The target was the Peptidase S24/S26A/S26B/S26C domain-containing protein of Zhengella mangrovi, possibly a single domain of it.

Target sequence: MFPAIEDGSLIYYSRHLPPDVMVNQRAVVQLADGRVFVKIIRPGSRPGFWTLQSVNAQYADILDVVVEWAAPIDWIKPRG

Starting nanobody, numbered sequentially along the chain: EVQLVESGGGLVQAGGSLRLSCVASGITISTNSLAWYRQPPGNERDWVATIFRGELFYADSVKGRFTVSRDNAKNTLYLQMNSLEPEDTATYYCWDRNNRIWGQGTLVTVSS

Co-folded model of the target and the binder:
Amino acid sequence: MFPAIEDGSLIYYSRHLPPDVMVNQRAVVQLADGRVFVKIIRPGSRPGFWTLQSVNAQYADILDVVVEWAAPIDWIKPRG
Amino acid sequence: EVQLVESGGGLVQAGGSLRLSCVASGITISTNSLAWYRQPPGNERDWVATIFRGELFYADSVKGRFTVSRDNAKNTLYLQMNSLEPEDTATYYCWDRNNRIWGQGTLVTVSS
């Protein structure tokens, strides 16, 4: 089980899945360049590509990217 | 020079079975993430199934009826489709996520 940090919260995950399984769900995602985010996975403009939406309106969506893997969130440890 | 070529589509009666093949050339697919998608007439291309890191994943609409397999010696991905329904009518495409290559598609028509 691996943690990630989002807004100071720890987000734990343990499985790497194809993004197709996680459509319309909040997930930990890795992009082709290695960056890891917590995003809502939406279909992109064409099959095989994805739009990654932030739950926080302060952050821009990431449009039409390839997702290397998506992970269901096992557990969140809130900050504070 | 890299291509994926689907075959095995055709007309089949509801309740029937069909096996699609996707033959890769110019690449070796043995460790790749591969998927089947389908595009029903007049609709968007929908995900059907994926092989990803040795695991198989299926859309809810095909679970229990469709099976993905891979024959590494033939560099071929298969989709076995059983208990076909008219709603399965579509052009079926294979997708290699590692190389970002689509096949050209093979048409499956399921008649009632």

Nothing here was measured: every structure and every effect on binding is a computed prediction.

Round 1 made the mutation T50→Y in the binder's CDR2, where threonine lay against target P18. Predicted affinity was about the same, and the starting design remained the running best. Tyrosine also met only P18. Elsewhere, binder R100 gained a salt bridge to target E68, while binder Y37 and W95 lost touch with target P47 and G48, respectively.

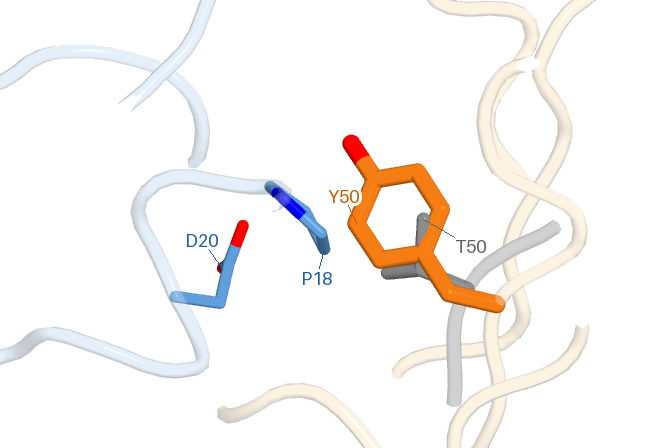
T50→Y near target P18 and D20, with the old side chain gray, the new one orange and target residues blue. The close-ups each come from a single predicted structure, whose polar contacts are dashed; some don't hold up in repeat predictions, and the text doesn't count them.

Round 2 tried F52→W in CDR2, at a phenylalanine nestled against target H16, L17, P18 and W69. The result was a poorer predicted binder and was dropped. Tryptophan reached the same residues, so the contacts do not explain the loss, though its larger ring may have fitted less comfortably.

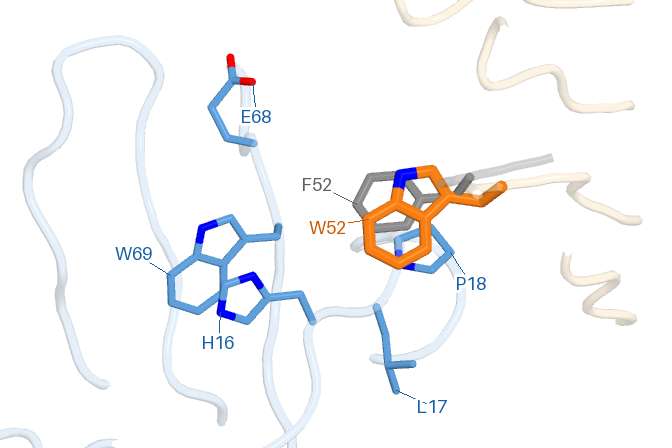
F52→W with target H16, L17, P18, E68 and W69.

In round 3, the binder threonine beside target P18 was changed again, as T50→I. Predicted affinity was higher, and this became the running best. Isoleucine kept P18 and also reached target D20, although the binder's Y37 and W95 again let go of P47 and G48. A branched, nonpolar side chain probably filled the space beside the proline better.

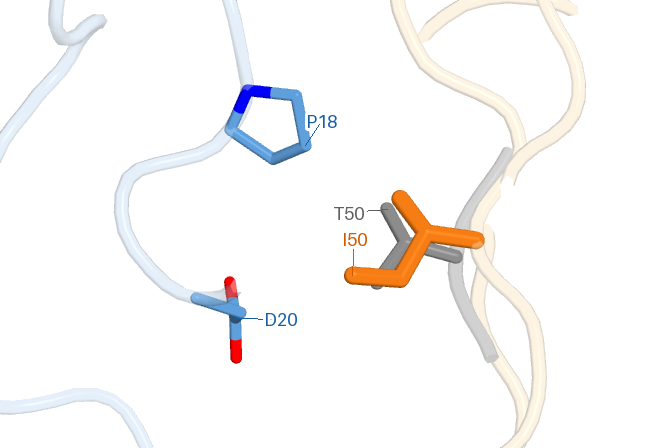
T50→I with target P18 and D20.

Round 4 introduced R97→V in CDR3, replacing an arginine that formed a salt bridge with target D20 in the running best. Predicted affinity hardly moved, and the mutation was not kept. Valine made no lasting contact with the target, which suggests that the salt bridge had contributed little overall.

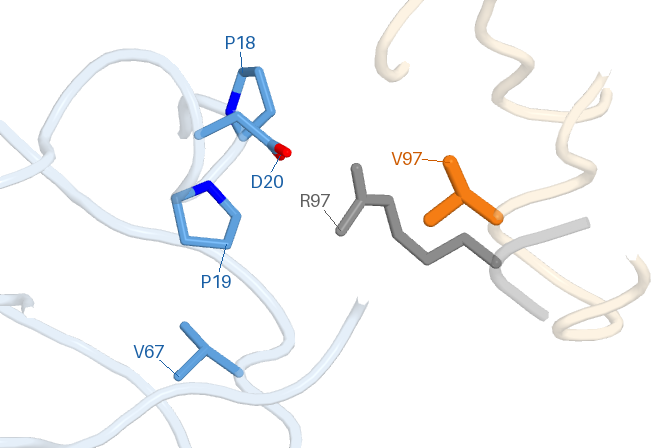
R97→V with target P18, P19, D20 and V67.

F52→E, in round 5, put a carboxylate where the binder's ring had touched target H16, L17, P18 and W69. This gave a poorer predicted binder and was discarded. Glutamate retained only P18, and binder R53 lost its hydrogen bond to H16. A charged group was probably a poor match for this largely nonpolar patch.

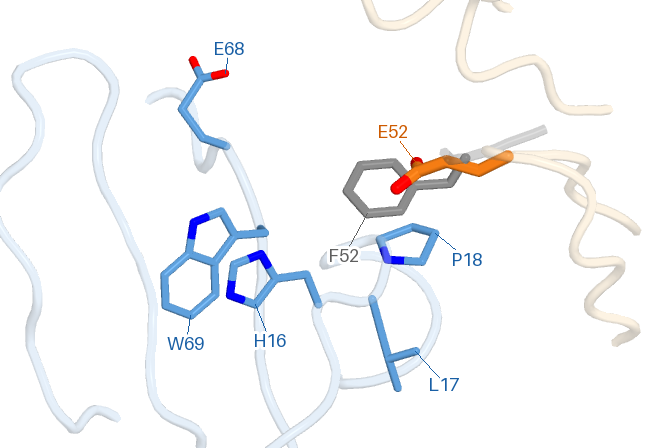
F52→E with target H16, L17, P18, E68 and W69.

Round 6 combined I29→L and N32→H in CDR1, where neither original residue had a stable contact with the target. The double mutant was a better predicted binder and took over as the running best. The new residues stayed clear of the target too, so contacts offer no explanation. An effect on loop shape is possible, but neither mutation can be credited individually.

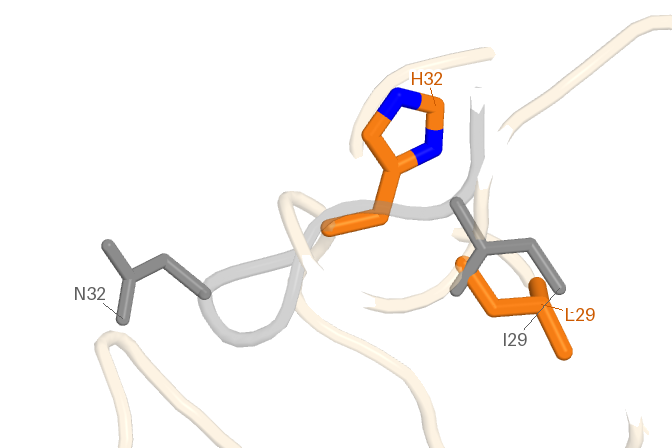
I29→L and N32→H, with no target residue near enough to be drawn.

Round 7 paired F52→S with the CDR3 mutation R100→T. The phenylalanine had covered target H16, L17, P18 and W69, and the arginine had rested against target V66. Predicted affinity was far lower, and neither was retained. Serine touched only P18 and threonine still met V66, while binder R53 and W95 picked up contacts with target H16 and G48, respectively. Losing the ring was a likely cause, although the two mutations were not separated.

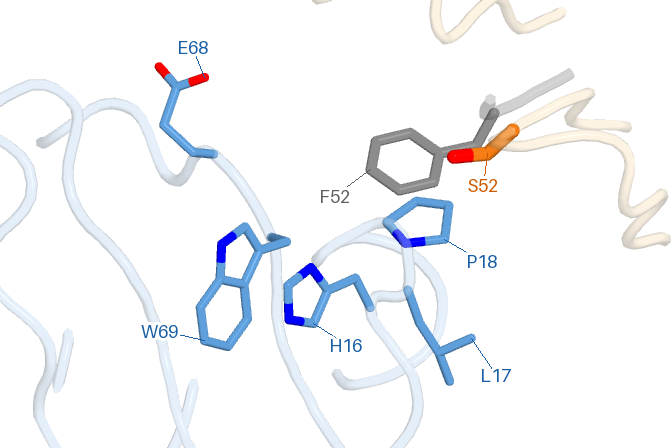
F52→S with target H16, L17, P18, E68 and W69.

In round 8, F52→Y added a hydroxyl to the binder ring that sat against target H16, L17, P18 and W69. Predicted affinity was lower, so phenylalanine stayed. Tyrosine held the other contacts but lost W69, perhaps because accommodating the hydroxyl shifted the ring.

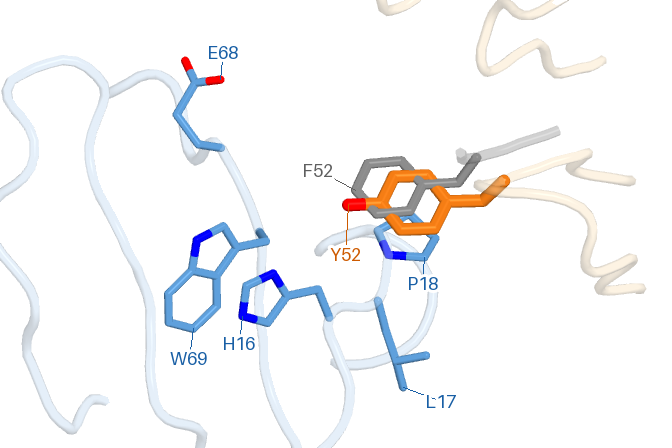
F52→Y with target H16, L17, P18, E68 and W69.

Round 9 brought together E55→P in CDR2 and R100→Q. The glutamate had formed a salt bridge with target R15, and the arginine had leaned on target V66. The pair made a poorer predicted binder and was set aside. Proline no longer engaged the target and glutamine merely grazed target G48, F49 and V66, though binder W95 regained G48. The lost salt bridge, a backbone constrained by proline or the looser contact at position 100 could each have contributed.

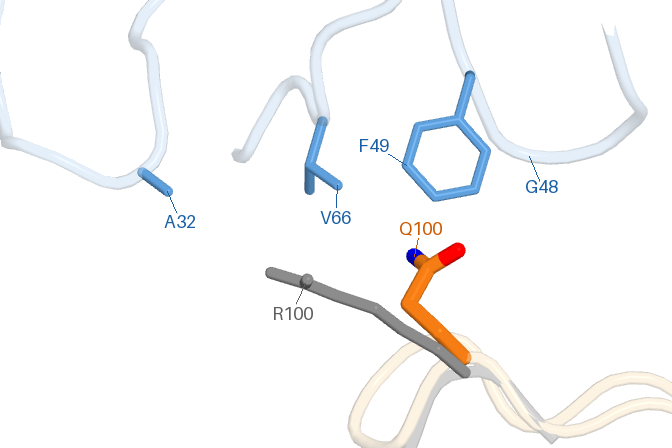
R100→Q with target A32, G48, F49 and V66.

The mutations of round 10 were F52→H, at the binder's contact with target H16, L17, P18 and W69, and R100→F, at its contact with target V66. Together they gave a far poorer predicted binder, and the running best stood. Histidine hydrogen-bonded to the H16 backbone and kept L17 and P18, but not W69. The new phenylalanine lay against target G48 and F49 instead of V66. A smaller, more polar ring at 52 may have hurt, but its share of the loss is unknown.

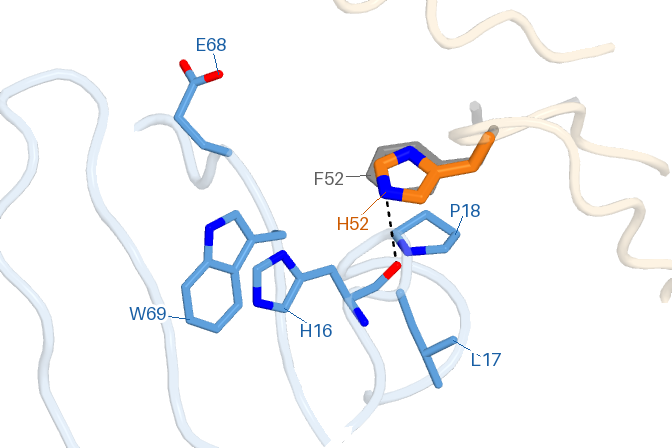
F52→H with target H16, L17, P18, E68 and W69.

Round 11 tested R97→Y. In the model of the running best at this stage, the binder's arginine hydrogen-bonded to the backbone of target V67 and E68. The mutant had higher predicted affinity and became the running best. Tyrosine lay against target D20 and hydrogen-bonded to it, and binder W95 recovered its contact with target G48. The rigid ring probably supplied a close fit and a well-placed hydroxyl together, which neither flexible arginine nor short valine had offered.

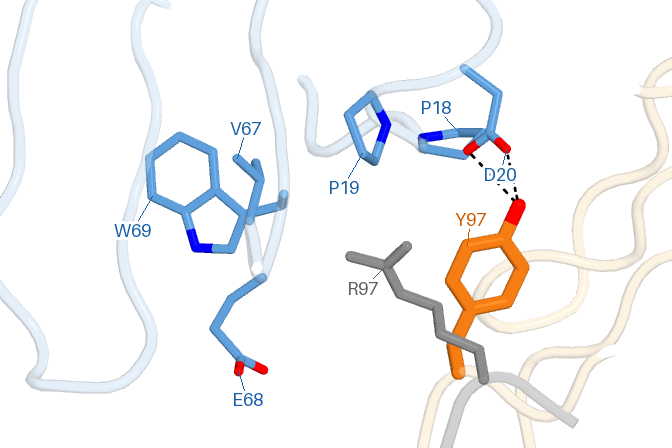
R97→Y with target P18, P19, D20, V67, E68 and W69.

With F52→M, round 12 placed a flexible, nonpolar chain where the binder's ring met target H16, L17, P18 and W69. Predicted affinity fell a long way, and the mutation was dropped. Methionine preserved those contacts except for H16. Nonpolar character alone seemed insufficient, and the flat shape of phenylalanine probably mattered too.

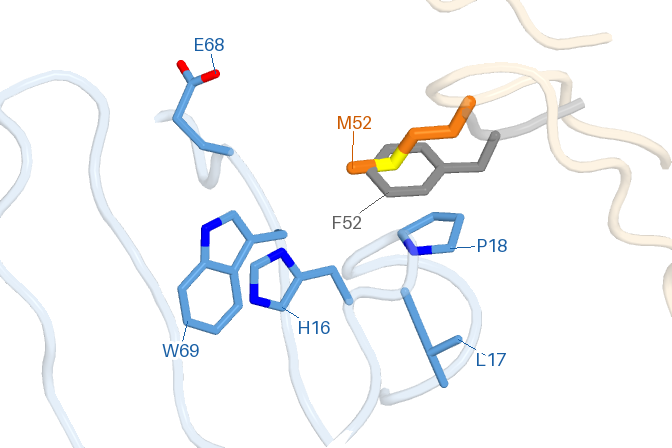
F52→M with target H16, L17, P18, E68 and W69.

Round 13 made R53→L in CDR2, at an arginine hydrogen-bonded to target H16. It was neither a better nor a poorer predicted binder, and arginine was retained. Leucine only brushed H16, so the hydrogen bond appeared dispensable.

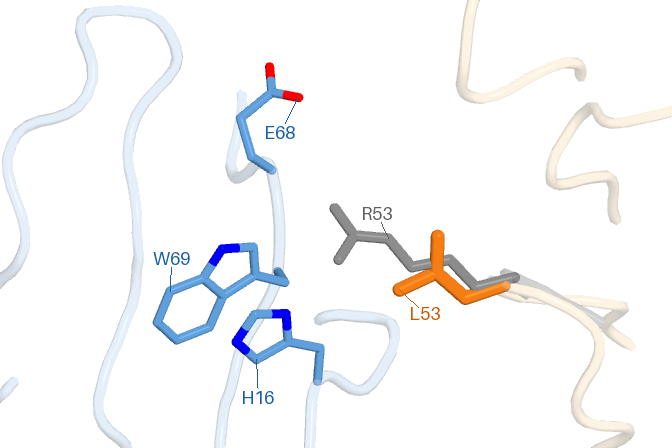
R53→L with target H16, E68 and W69.

In round 14, F57→T replaced a CDR2 ring that lay across target L17, P18 and V21. The outcome was a far poorer predicted binder, which was not carried forward. Threonine fell out of contact with the target, and a new contact between binder Y97 and P18 did not compensate. The short side chain most likely left this hydrophobic surface uncovered.

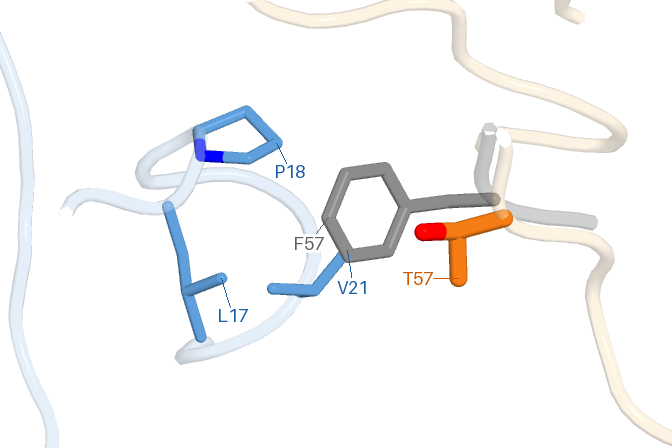
F57→T with target L17, P18 and V21.

Round 15 shortened the binder isoleucine touching target P18 and D20, through I50→V. Predicted affinity was much lower, and isoleucine stayed. Valine held P18 but missed D20, as threonine and tyrosine had. The reach given by isoleucine's extra carbon therefore seemed important.

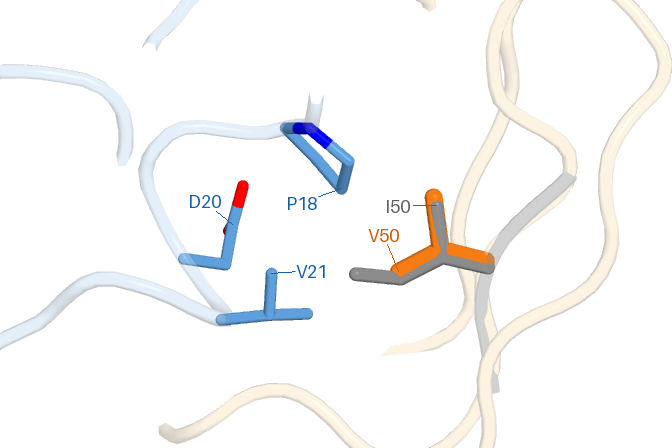
I50→V with target P18, D20 and V21.

Round 16 tried I50→N, at the same binder contact with target P18 and D20. This was a far poorer predicted binder, leaving the running best unchanged. The complex could not be modelled reliably, so no contacts could be assigned. A polar amide may have been badly suited to the space against the proline ring.

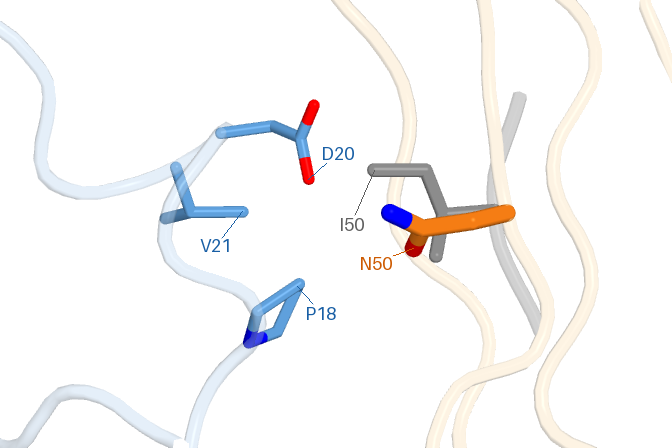
I50→N with target P18, D20 and V21.

The best design overall came from round 11 and carried I29→L, N32→H, T50→I and R97→Y. It was a far better predicted binder than the starting nanobody, with a confidently modelled interface.

Final sequence: EVQLVESGGGLVQAGGSLRLSCVASGITLSTHSLAWYRQPPGNERDWVAIIFRGELFYADSVKGRFTVSRDNAKNTLYLQMNSLEPEDTATYYCWDYNNRIWGQGTLVTVSS

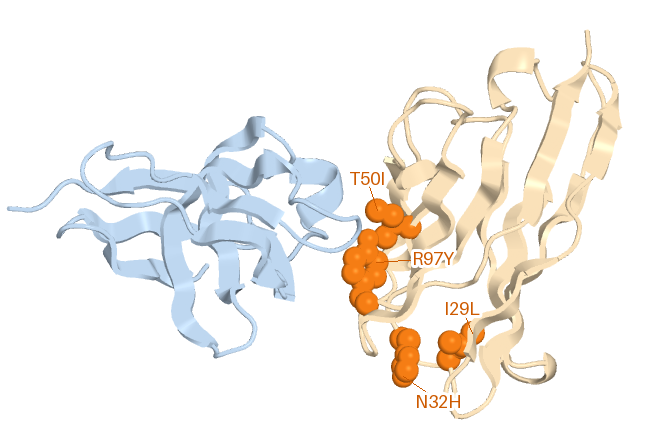
The whole final complex, with the target pale blue, the binder pale orange and side chains that differ from the start as orange spheres.

The predictions favored close, mostly nonpolar coverage of the target from H16 to V21, together with nearby W69. Binder position 52 was best served by phenylalanine, since larger, hydroxylated, charged and flexible replacements all lowered predicted affinity. Binder F57 appeared to need its large hydrophobic ring over target L17, P18 and V21, and position 50 favored isoleucine spanning P18 and D20. At binder position 97, tyrosine hydrogen-bonded to D20 did better than a positive charge. The CDR1 pair L29 and H32 was also favored, for reasons the contacts did not reveal.

The binder's framework contributed in the final model too, with Y37 hydrogen-bonded to target D20, W47 against target D20 and V21, and R45 and W102 against target P47, but none of these was varied. Binder E55 paired with target R15, and binder R100 met target V66 and E68. Both were changed only in double mutants, all poorer predicted binders, so their individual worth remained uncertain. Binder position 53 tolerated leucine. The changes the predictions argued against most clearly were replacing F52, shrinking F57, and putting valine or asparagine at position 50.